Recognition of a Bacterial ATPase Fragment by a Nanobody

The target was an ATPase from a Nitrospirota bacterium, possibly a single domain of the full protein. Its sequence is: MFIRLIAPESLHLGFASAGVECIPVETAQDAWPVIAESIAQPDLAILLIATTIAEPWRAELEQVQASRAFPLILEIPDLAHEPPRGADILSSLMTRFGLKV

The binder was a nanobody of 119 residues, and the starting sequence was: QVQLVESGGGLVQAGGSLRLSCGASGTTISIYAMGWYRQASGKQRELVASIASGDIIAYADSVKGRFTISRDNAKNTVYLQMNSLKPEDTAVYYCKASRIRSSRDISYWGQGTQVTVSS

The predicted pose of the binder on its target:
């Protein structure tokens, strides 16, 4: 089981250091095929998506979450105003959802 | 070398139907997420329909209930059945194949086929 982040490259630092596979996507318009391929991966436990990337696709993501137990799909908030601490963000999300990394 | 070739575009009256085909060569489409995009004159290109592994399908809200994406892996072809066409569906339609490899999104585009819907 692994964890994937779909986000602009600027958000990858810290997540990559925590062992998250980071896929650079800079525009939401181009993101859905990357999201869909990730959801189809049988060994993906958690899919993290930057809010700016996920926003146009929330209806589709809701349909997927309703029909599938895995992956768990979580949005990563916009952190443009503070240095990203991917490991800290990941740890906080895991604690909130009762998961271990 | 991977090539995607769209066909089936043309001029049609409002309320009519068209079926677009995207034939692939140089690869097998089963390993890709396949999609149809369109670009109207002066507008940004937008996703119309997508089909990924495990038959994960998405449609733009503007085409839900009217368009159907499908794939035939044996013919290495993706289709877009377009029913109840409206003038606002007028655009160049592009086929796209994409996959993640080495943590990168790798994609290929076709040349486009024009769809024109007259009122």
């Amino acid at each position: 089981m692994f964890i994937r982040l779909i986000a602009p490259e600027s958000l990858h630092l810290g997540f990559a250091s925590a062992g998250v596979e980071c896929i650079p996507v800079e525009t939401a318009q181009d993101a859905w095929p990357v999201i869909a391929e990730s959801i189809a991966q049988p060994d993906l436990a958690i899919l993290l998506i930057a809010t700016t990337i996920a926003e146009p696709w929330r209806a589709e993501l809701e349909q997927v979450q309703a029909s599938r137990a895995f992956p768990l799909i979580l949005e990563i908030p916009d952190l443009a105003h503070e240095p990203p601490r991917g490991a800290d963000i990941l740890s906080s999300l895991m604690t909130r959802f009762g998961l271990k990394v | 070398q991977v090539q995607l070739v769209e066909s089936g575009g043309g001029l049609v009256q409002a309320g009519g139907s068209l079926r677009l085909s995207c034939g692939a060569s140089g690869t097998t489409i089963s390993i890709y997420a396949m999609g149809w995009y369109r670009q109207a004159s002066g507008k940004q290109r937008e996703l119309v329909a997508s089909i990924a592994s495990g038959d994960i399908i998405a449609y733009a809200d503007s085409v839900k209930g009217r368009f159907t994406i499908s794939r035939d892996n044996a013919k290495n072809t993706v289709y877009l059945q377009m029913n109840s066409l409206k003038p606002e569906d007028t655009a160049v339609y592009y086929c796209k194949a994409s996959r993640i490899r080495s943590s990168r999104d790798i994609s290929y585009w076709g040349q486009g086929t024009q769809v024109t819907v007259s009122s």

Both chains are numbered sequentially, so the antibody positions follow no standard scheme. Structures and binding outcomes alike were computed, not measured, and whether any of these designs binds in reality is unknown.

The site on the target combined oily and charged surface. Helical residues W32, P33, V34, A36, I39 and A40 offered apolar packing, with E37 among them and E60 on another helix. Strand residues R4, E21, I23 and P24 formed a second patch, and W57 and R68 lay in loops. In the starting model, the binder's A33, in CDR1, sat against target P33. Its I56, in CDR2, packed on I39, A40 and R68, while L47 and A58 met W32, and L47 also reached W57. A52 lay on A36. In CDR3, I100 packed among R4, I23, V34 and E37, and its backbone hydrogen-bonded to E37. Nearby, S103 hydrogen-bonded to E21 and D105 packed on V34. One blemish was binder D61, which placed a negative charge close to E60 of the target.

The first candidate changed R to I at position 104, in CDR3. The arginine had no steady contact with the target in the starting model. With this edit, the binder was predicted to rank below the current lead, which stayed unchanged. No dependable pose emerged, so no new contacts could be read. The old contacts do not explain the drop, though the loss of a positive charge may have mattered.

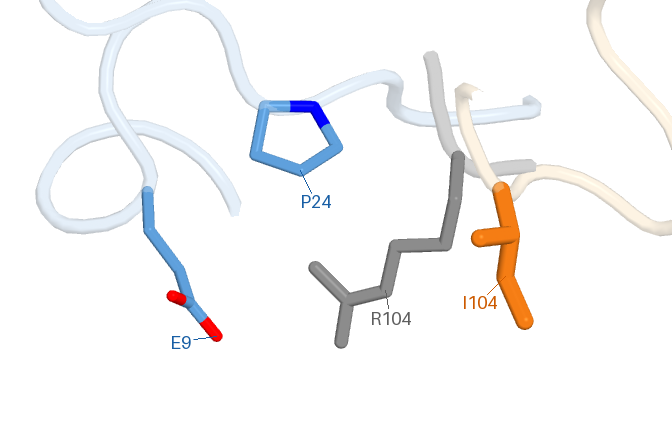
R to I at position 104, with the old side chain in gray, the new one in orange, and target residues E9 and P24 in blue. These views use one predicted model apiece and draw its polar contacts as dashes; a bond that most other predictions lack is treated as absent in the text.

The next candidate carried three edits: I to V at position 56, Y to L at position 59, and S to I at position 98. I56 packed on target I39, A40 and R68; Y59 only grazed E60; S98 made slight contact with P33 and E37. Looking at the three together, the predicted verdict was unfavorable, and the current lead was kept. The model gave no trustworthy placement for the new side chains. Valine is smaller than isoleucine and may have filled the site at 56 less well, but the trial cannot say which edit did the harm.

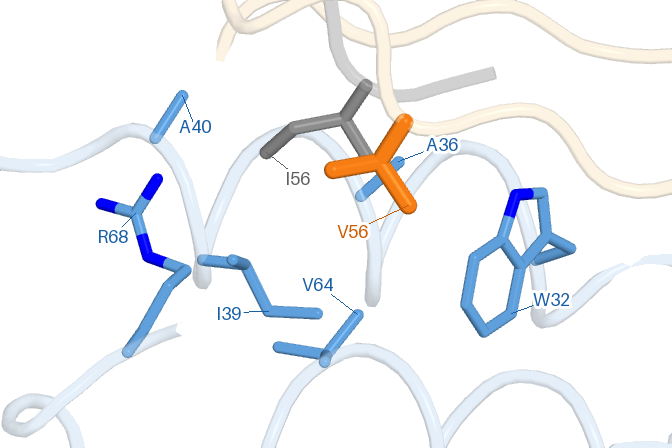
I to V at position 56, shown with target residues W32, A36, I39, A40, V64 and R68.

Position 104 was then changed from R to W, again replacing an arginine without a steady partner on the target. This variant was predicted to bind more weakly than the current lead, and it was set aside. Its pose was too uncertain to interpret. Like isoleucine, tryptophan removes the positive charge, so charge remained a possible, unproven reason.

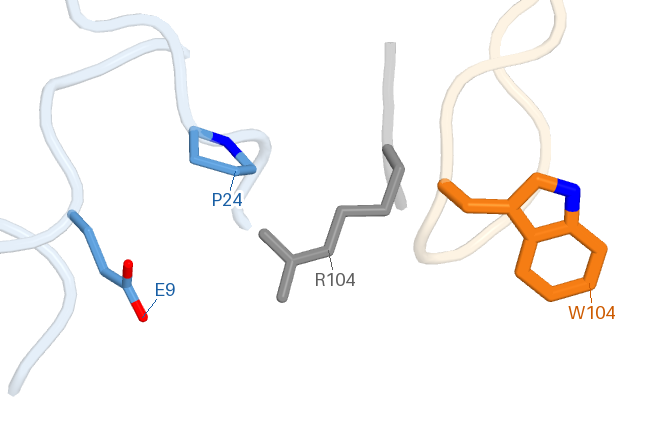
R to W at position 104, shown with target residues E9 and P24.

Another triple candidate combined S to I at position 53, S to W at position 98, and R to N at position 99. All three original residues touched the target only lightly: S53 at A40, S98 at P33 and E37, and R99 at E37. Predicted binding to the target was impaired, and the current lead stood. No reliable interface was modelled. Losing the positive charge of R99 beside the acidic E37 may have contributed, but the edits came together and cannot be judged singly.

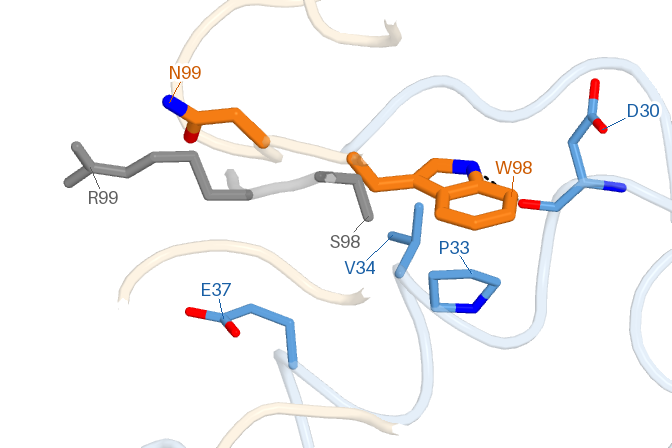
S to W at position 98 and R to N at position 99, shown with target residues D30, P33, V34 and E37.

Y to M at position 59 was tried alone. The tyrosine, in CDR2, made only marginal contact with target E60. The interface score was likely equal to that of the current lead, and the edit was not carried forward. Methionine kept the same marginal contact, which suggests that little depended on the tyrosine's ring or hydroxyl.

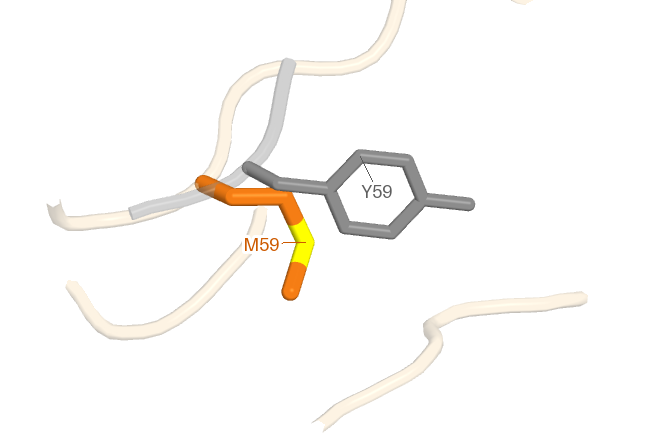
Y to M at position 59, where no target residue is close enough to be drawn.

The next edit was I to E at position 100, in the middle of CDR3. The isoleucine packed on R4, I23, V34 and E37, while its backbone held a hydrogen bond to E37. With glutamate there, the binder was expected to rank below the current lead, which was retained. The modelled pose was not dependable. A negative charge probably suited this spot poorly, since it would lie among apolar residues and near the like charge of E37.

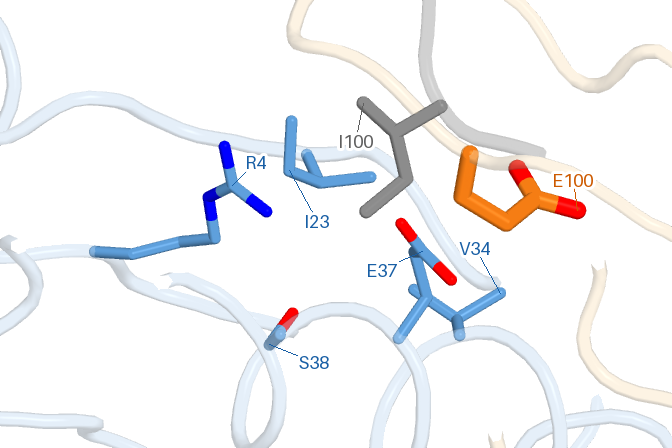
I to E at position 100, shown with target residues R4, I23, V34, E37 and S38.

In CDR1, position 33 was changed from A to L. The alanine rested on target P33. The predicted verdict for this edit was unfavorable, and alanine stayed in the current lead. No settled interface was obtained. Leucine is apolar, as alanine is, so its greater size is the likelier problem.

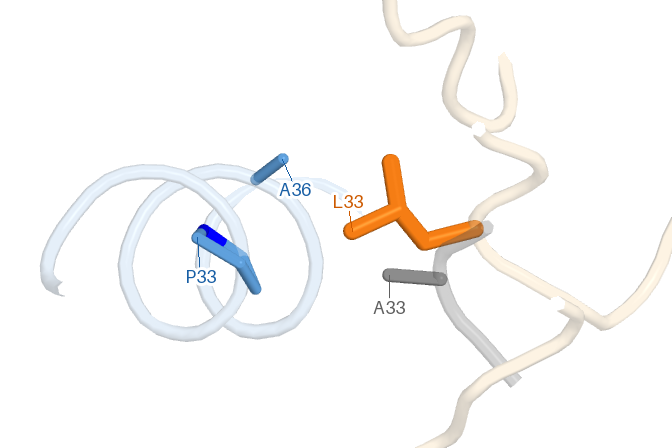
A to L at position 33, shown with target residues P33 and A36.

R to S at position 99 tested that arginine by itself. Its only contact was a light one with E37. The variant presumably bound more weakly than the current lead, so the arginine was kept. The model offered no firm pose. The loss of a positive charge near the acidic E37 is a reasonable explanation, even though the original contact was slight.

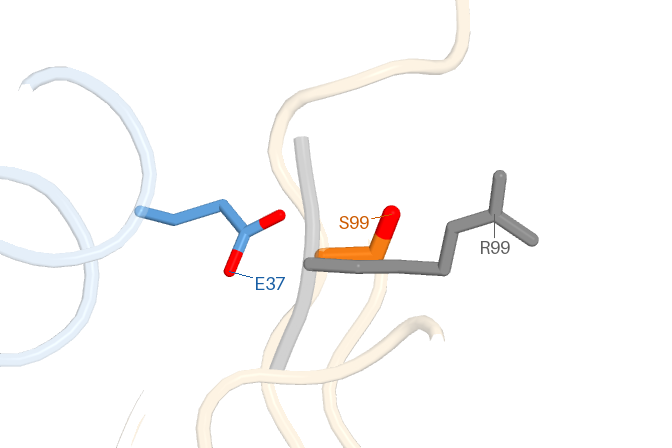
R to S at position 99, shown with target residue E37.

Position 33 was revisited with A to V, again replacing the alanine that lay against target P33. Predicted binding was improved, and by a wide margin; this candidate became the current lead, with V33 carried forward. The valine packed on both P33 and E37, and binder S50 gained a hydrogen bond to W32. A modest increase in apolar surface probably suited the proline.

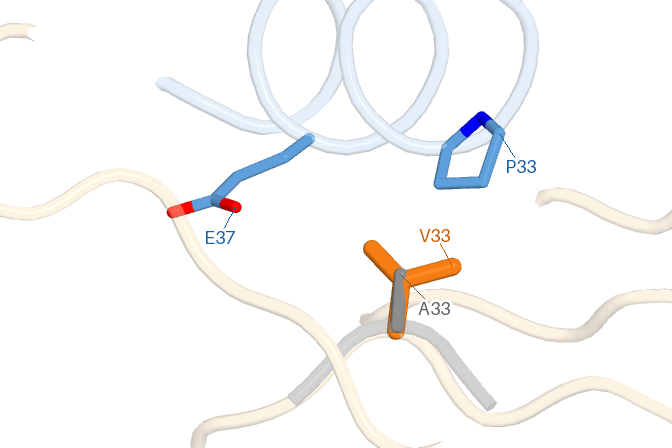
A to V at position 33, shown with target residues P33 and E37.

Three edits were then made to that lead: V to W at position 33, K to M at position 96, and R to Y at position 104. V33 packed on P33 and E37, K96 brushed P33, and R104 had no steady contact. The interface score was likely far worse than that of the current lead, and all three edits were dropped. No confident arrangement was found. Tryptophan's bulk may have been too much for position 33, but two positive charges were also lost, and the effects cannot be separated.

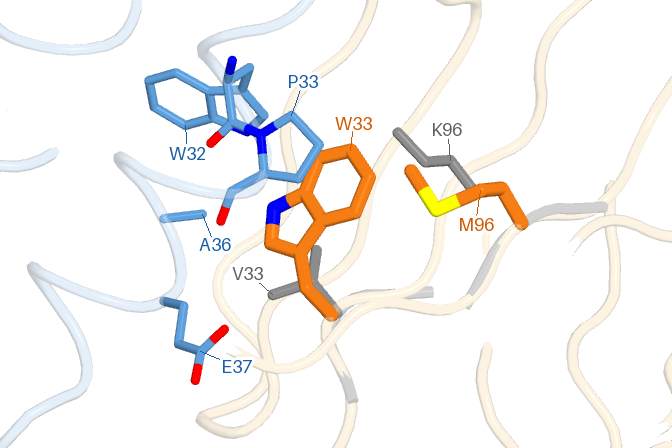
V to W at position 33 and K to M at position 96, laid onto the earlier design's pose, with target residues W32, P33, A36 and E37.

V to Q at position 33 replaced the same valine, which packed on P33 and E37, with a polar side chain. The binder was predicted to rank far below the current lead, and valine remained. The pose could not be trusted. Glutamine's polar amide was probably a poor exchange for an apolar surface facing proline.

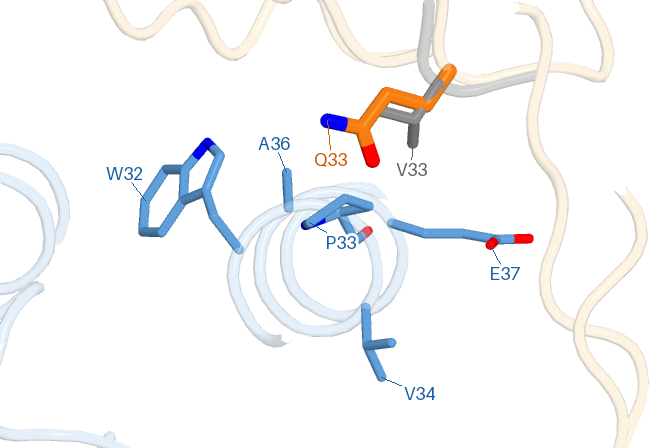
V to Q at position 33, shown with target residues W32, P33, V34, A36 and E37.

S to T at position 98 came next. In the current lead, the serine made a glancing contact with target P33. The predicted verdict was favorable, and T98 was carried forward in a new current lead. Threonine packed properly on P33, although the salt bridge between binder K64 and target E60 disappeared. The extra methyl group likely helped by adding a little apolar surface.

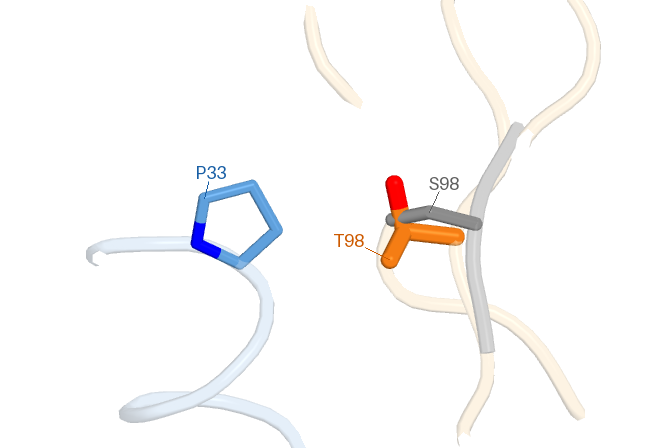
S to T at position 98, shown with target residue P33.

The following candidate joined A to W at position 52, A to W at position 58, and S to L at position 103. A52 packed on A36, A58 on W32, and S103 hydrogen-bonded to E21. The variant presumably bound far more weakly than the current lead, which was left as it was. No usable pose resulted. Two large aromatic rings in place of small alanines may have crowded the site, while leucine could not replace the serine's hydrogen bond; the trial does not apportion the blame.

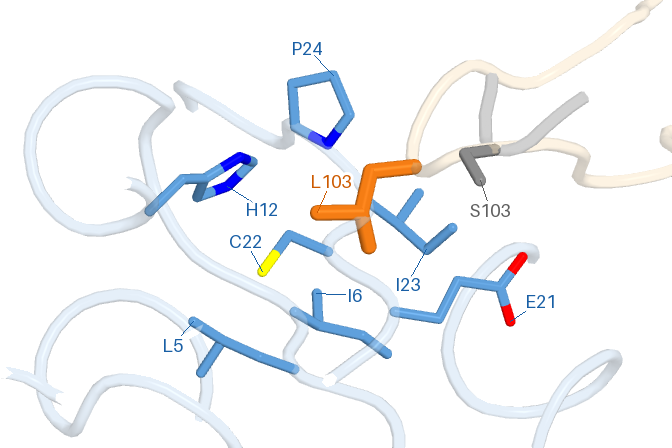
S to L at position 103, laid onto the earlier design's pose, with target residues L5, I6, H12, E21, C22, I23 and P24.

Y to I at position 59 returned to the tyrosine that barely met E60. Predicted binding was preserved, and the edit was not adopted. Isoleucine had no steady contact, while I100 gained packing on R4. As with methionine, the result suggests that this position contributed little.

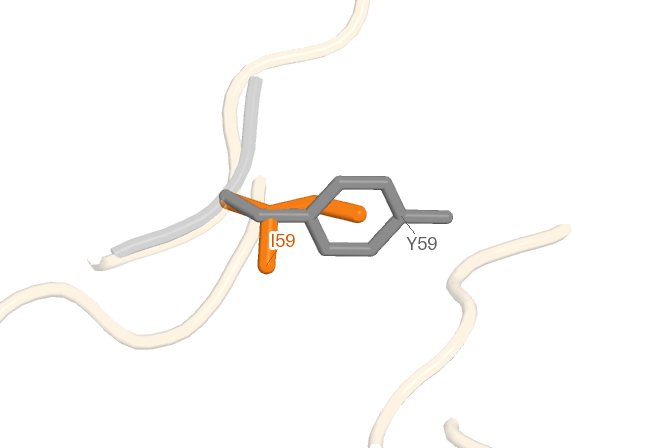
Y to I at position 59, where no target residue is close enough to be drawn.

Another set combined A to K at position 52, S to R at position 103, and D to A at position 105. Here A52 packed on A36, S103 hydrogen-bonded to E21, and D105 packed on V34. The interface score was likely better than that of the current lead, and all three edits were carried forward. K52 packed on A40; R103 packed on E21 and I23 and formed a salt bridge with E21; A105 kept only a faint contact with V34. Binder D55 also gained a hydrogen bond to S67 and a salt bridge with R68. The opposite charges of R103 and E21 offer a plausible reason, but the edits were not tested apart.

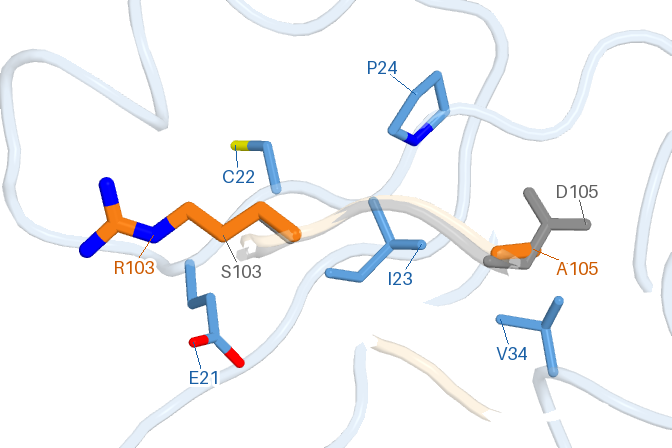
S to R at position 103 and D to A at position 105, shown with target residues E21, C22, I23, P24 and V34.

D to G at position 55 addressed the aspartate that bonded to S67 and R68. With this edit, the binder was predicted to rank far below the current lead, and D55 was retained. Glycine made no steady contact, and the pose shifted: R103 lost its packing on I23, and R104 lost a salt bridge with E9. Removing the negative charge that faced R68 probably weakened the anchoring of CDR2.

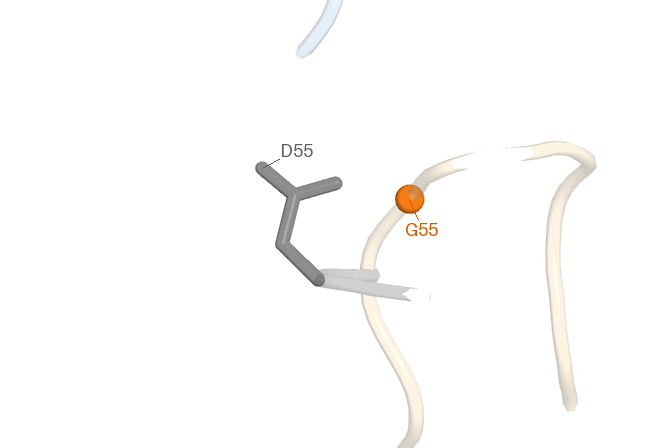
D to G at position 55, with the old binder laid onto the new pose and no target residue close enough to be drawn.

The overall best design was therefore the lead carrying V33, K52, T98, R103 and A105, predicted to rank far above the start. Its sequence is: QVQLVESGGGLVQAGGSLRLSCGASGTTISIYVMGWYRQASGKQRELVASIKSGDIIAYADSVKGRFTISRDNAKNTVYLQMNSLKPEDTAVYYCKATRIRSRRAISYWGQGTQVTVSS

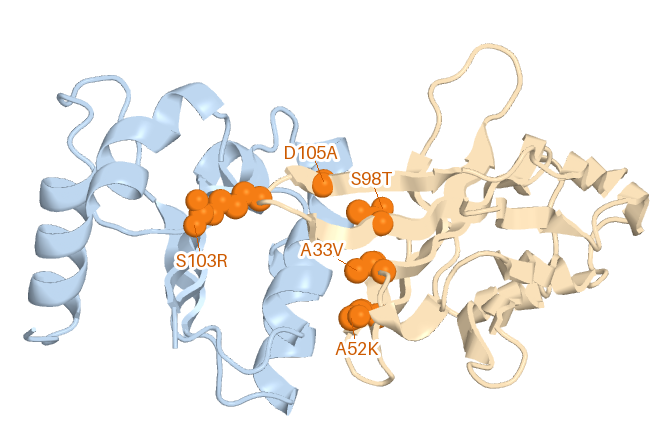
The whole final complex, with the target pale blue, the binder pale orange, and the side chains that differ from the start shown as orange spheres.

For this target, the predictions favor a compact apolar side chain at position 33, against P33, A36 and E37. Valine surpassed alanine, while leucine and glutamine each failed alone, and tryptophan failed in company. Threonine at 98 adds packing on P33; isoleucine and tryptophan there failed only alongside other edits. Position 100 favors isoleucine among I23, V34 and E37, and glutamate is best avoided.

Charge should be matched around this core. Aspartate at 55 pairs with R68 and should be kept. Arginine at 103 pairs with E21, though its benefit was seen only together with K52 and A105. Arginine at 104 pairs with E9 and packs on P24 in the final model, and isoleucine or tryptophan there was unfavorable. Arginine at 99 also seems worth keeping near E37.

I56, A58 and L47 supply further apolar packing, but no edit tested any of them alone. Tryptophan at 52 and 58 is a doubtful choice, having failed as part of a set. Position 59 looks tolerant, since methionine and isoleucine both left the prediction unchanged, and is a poor place to seek gains.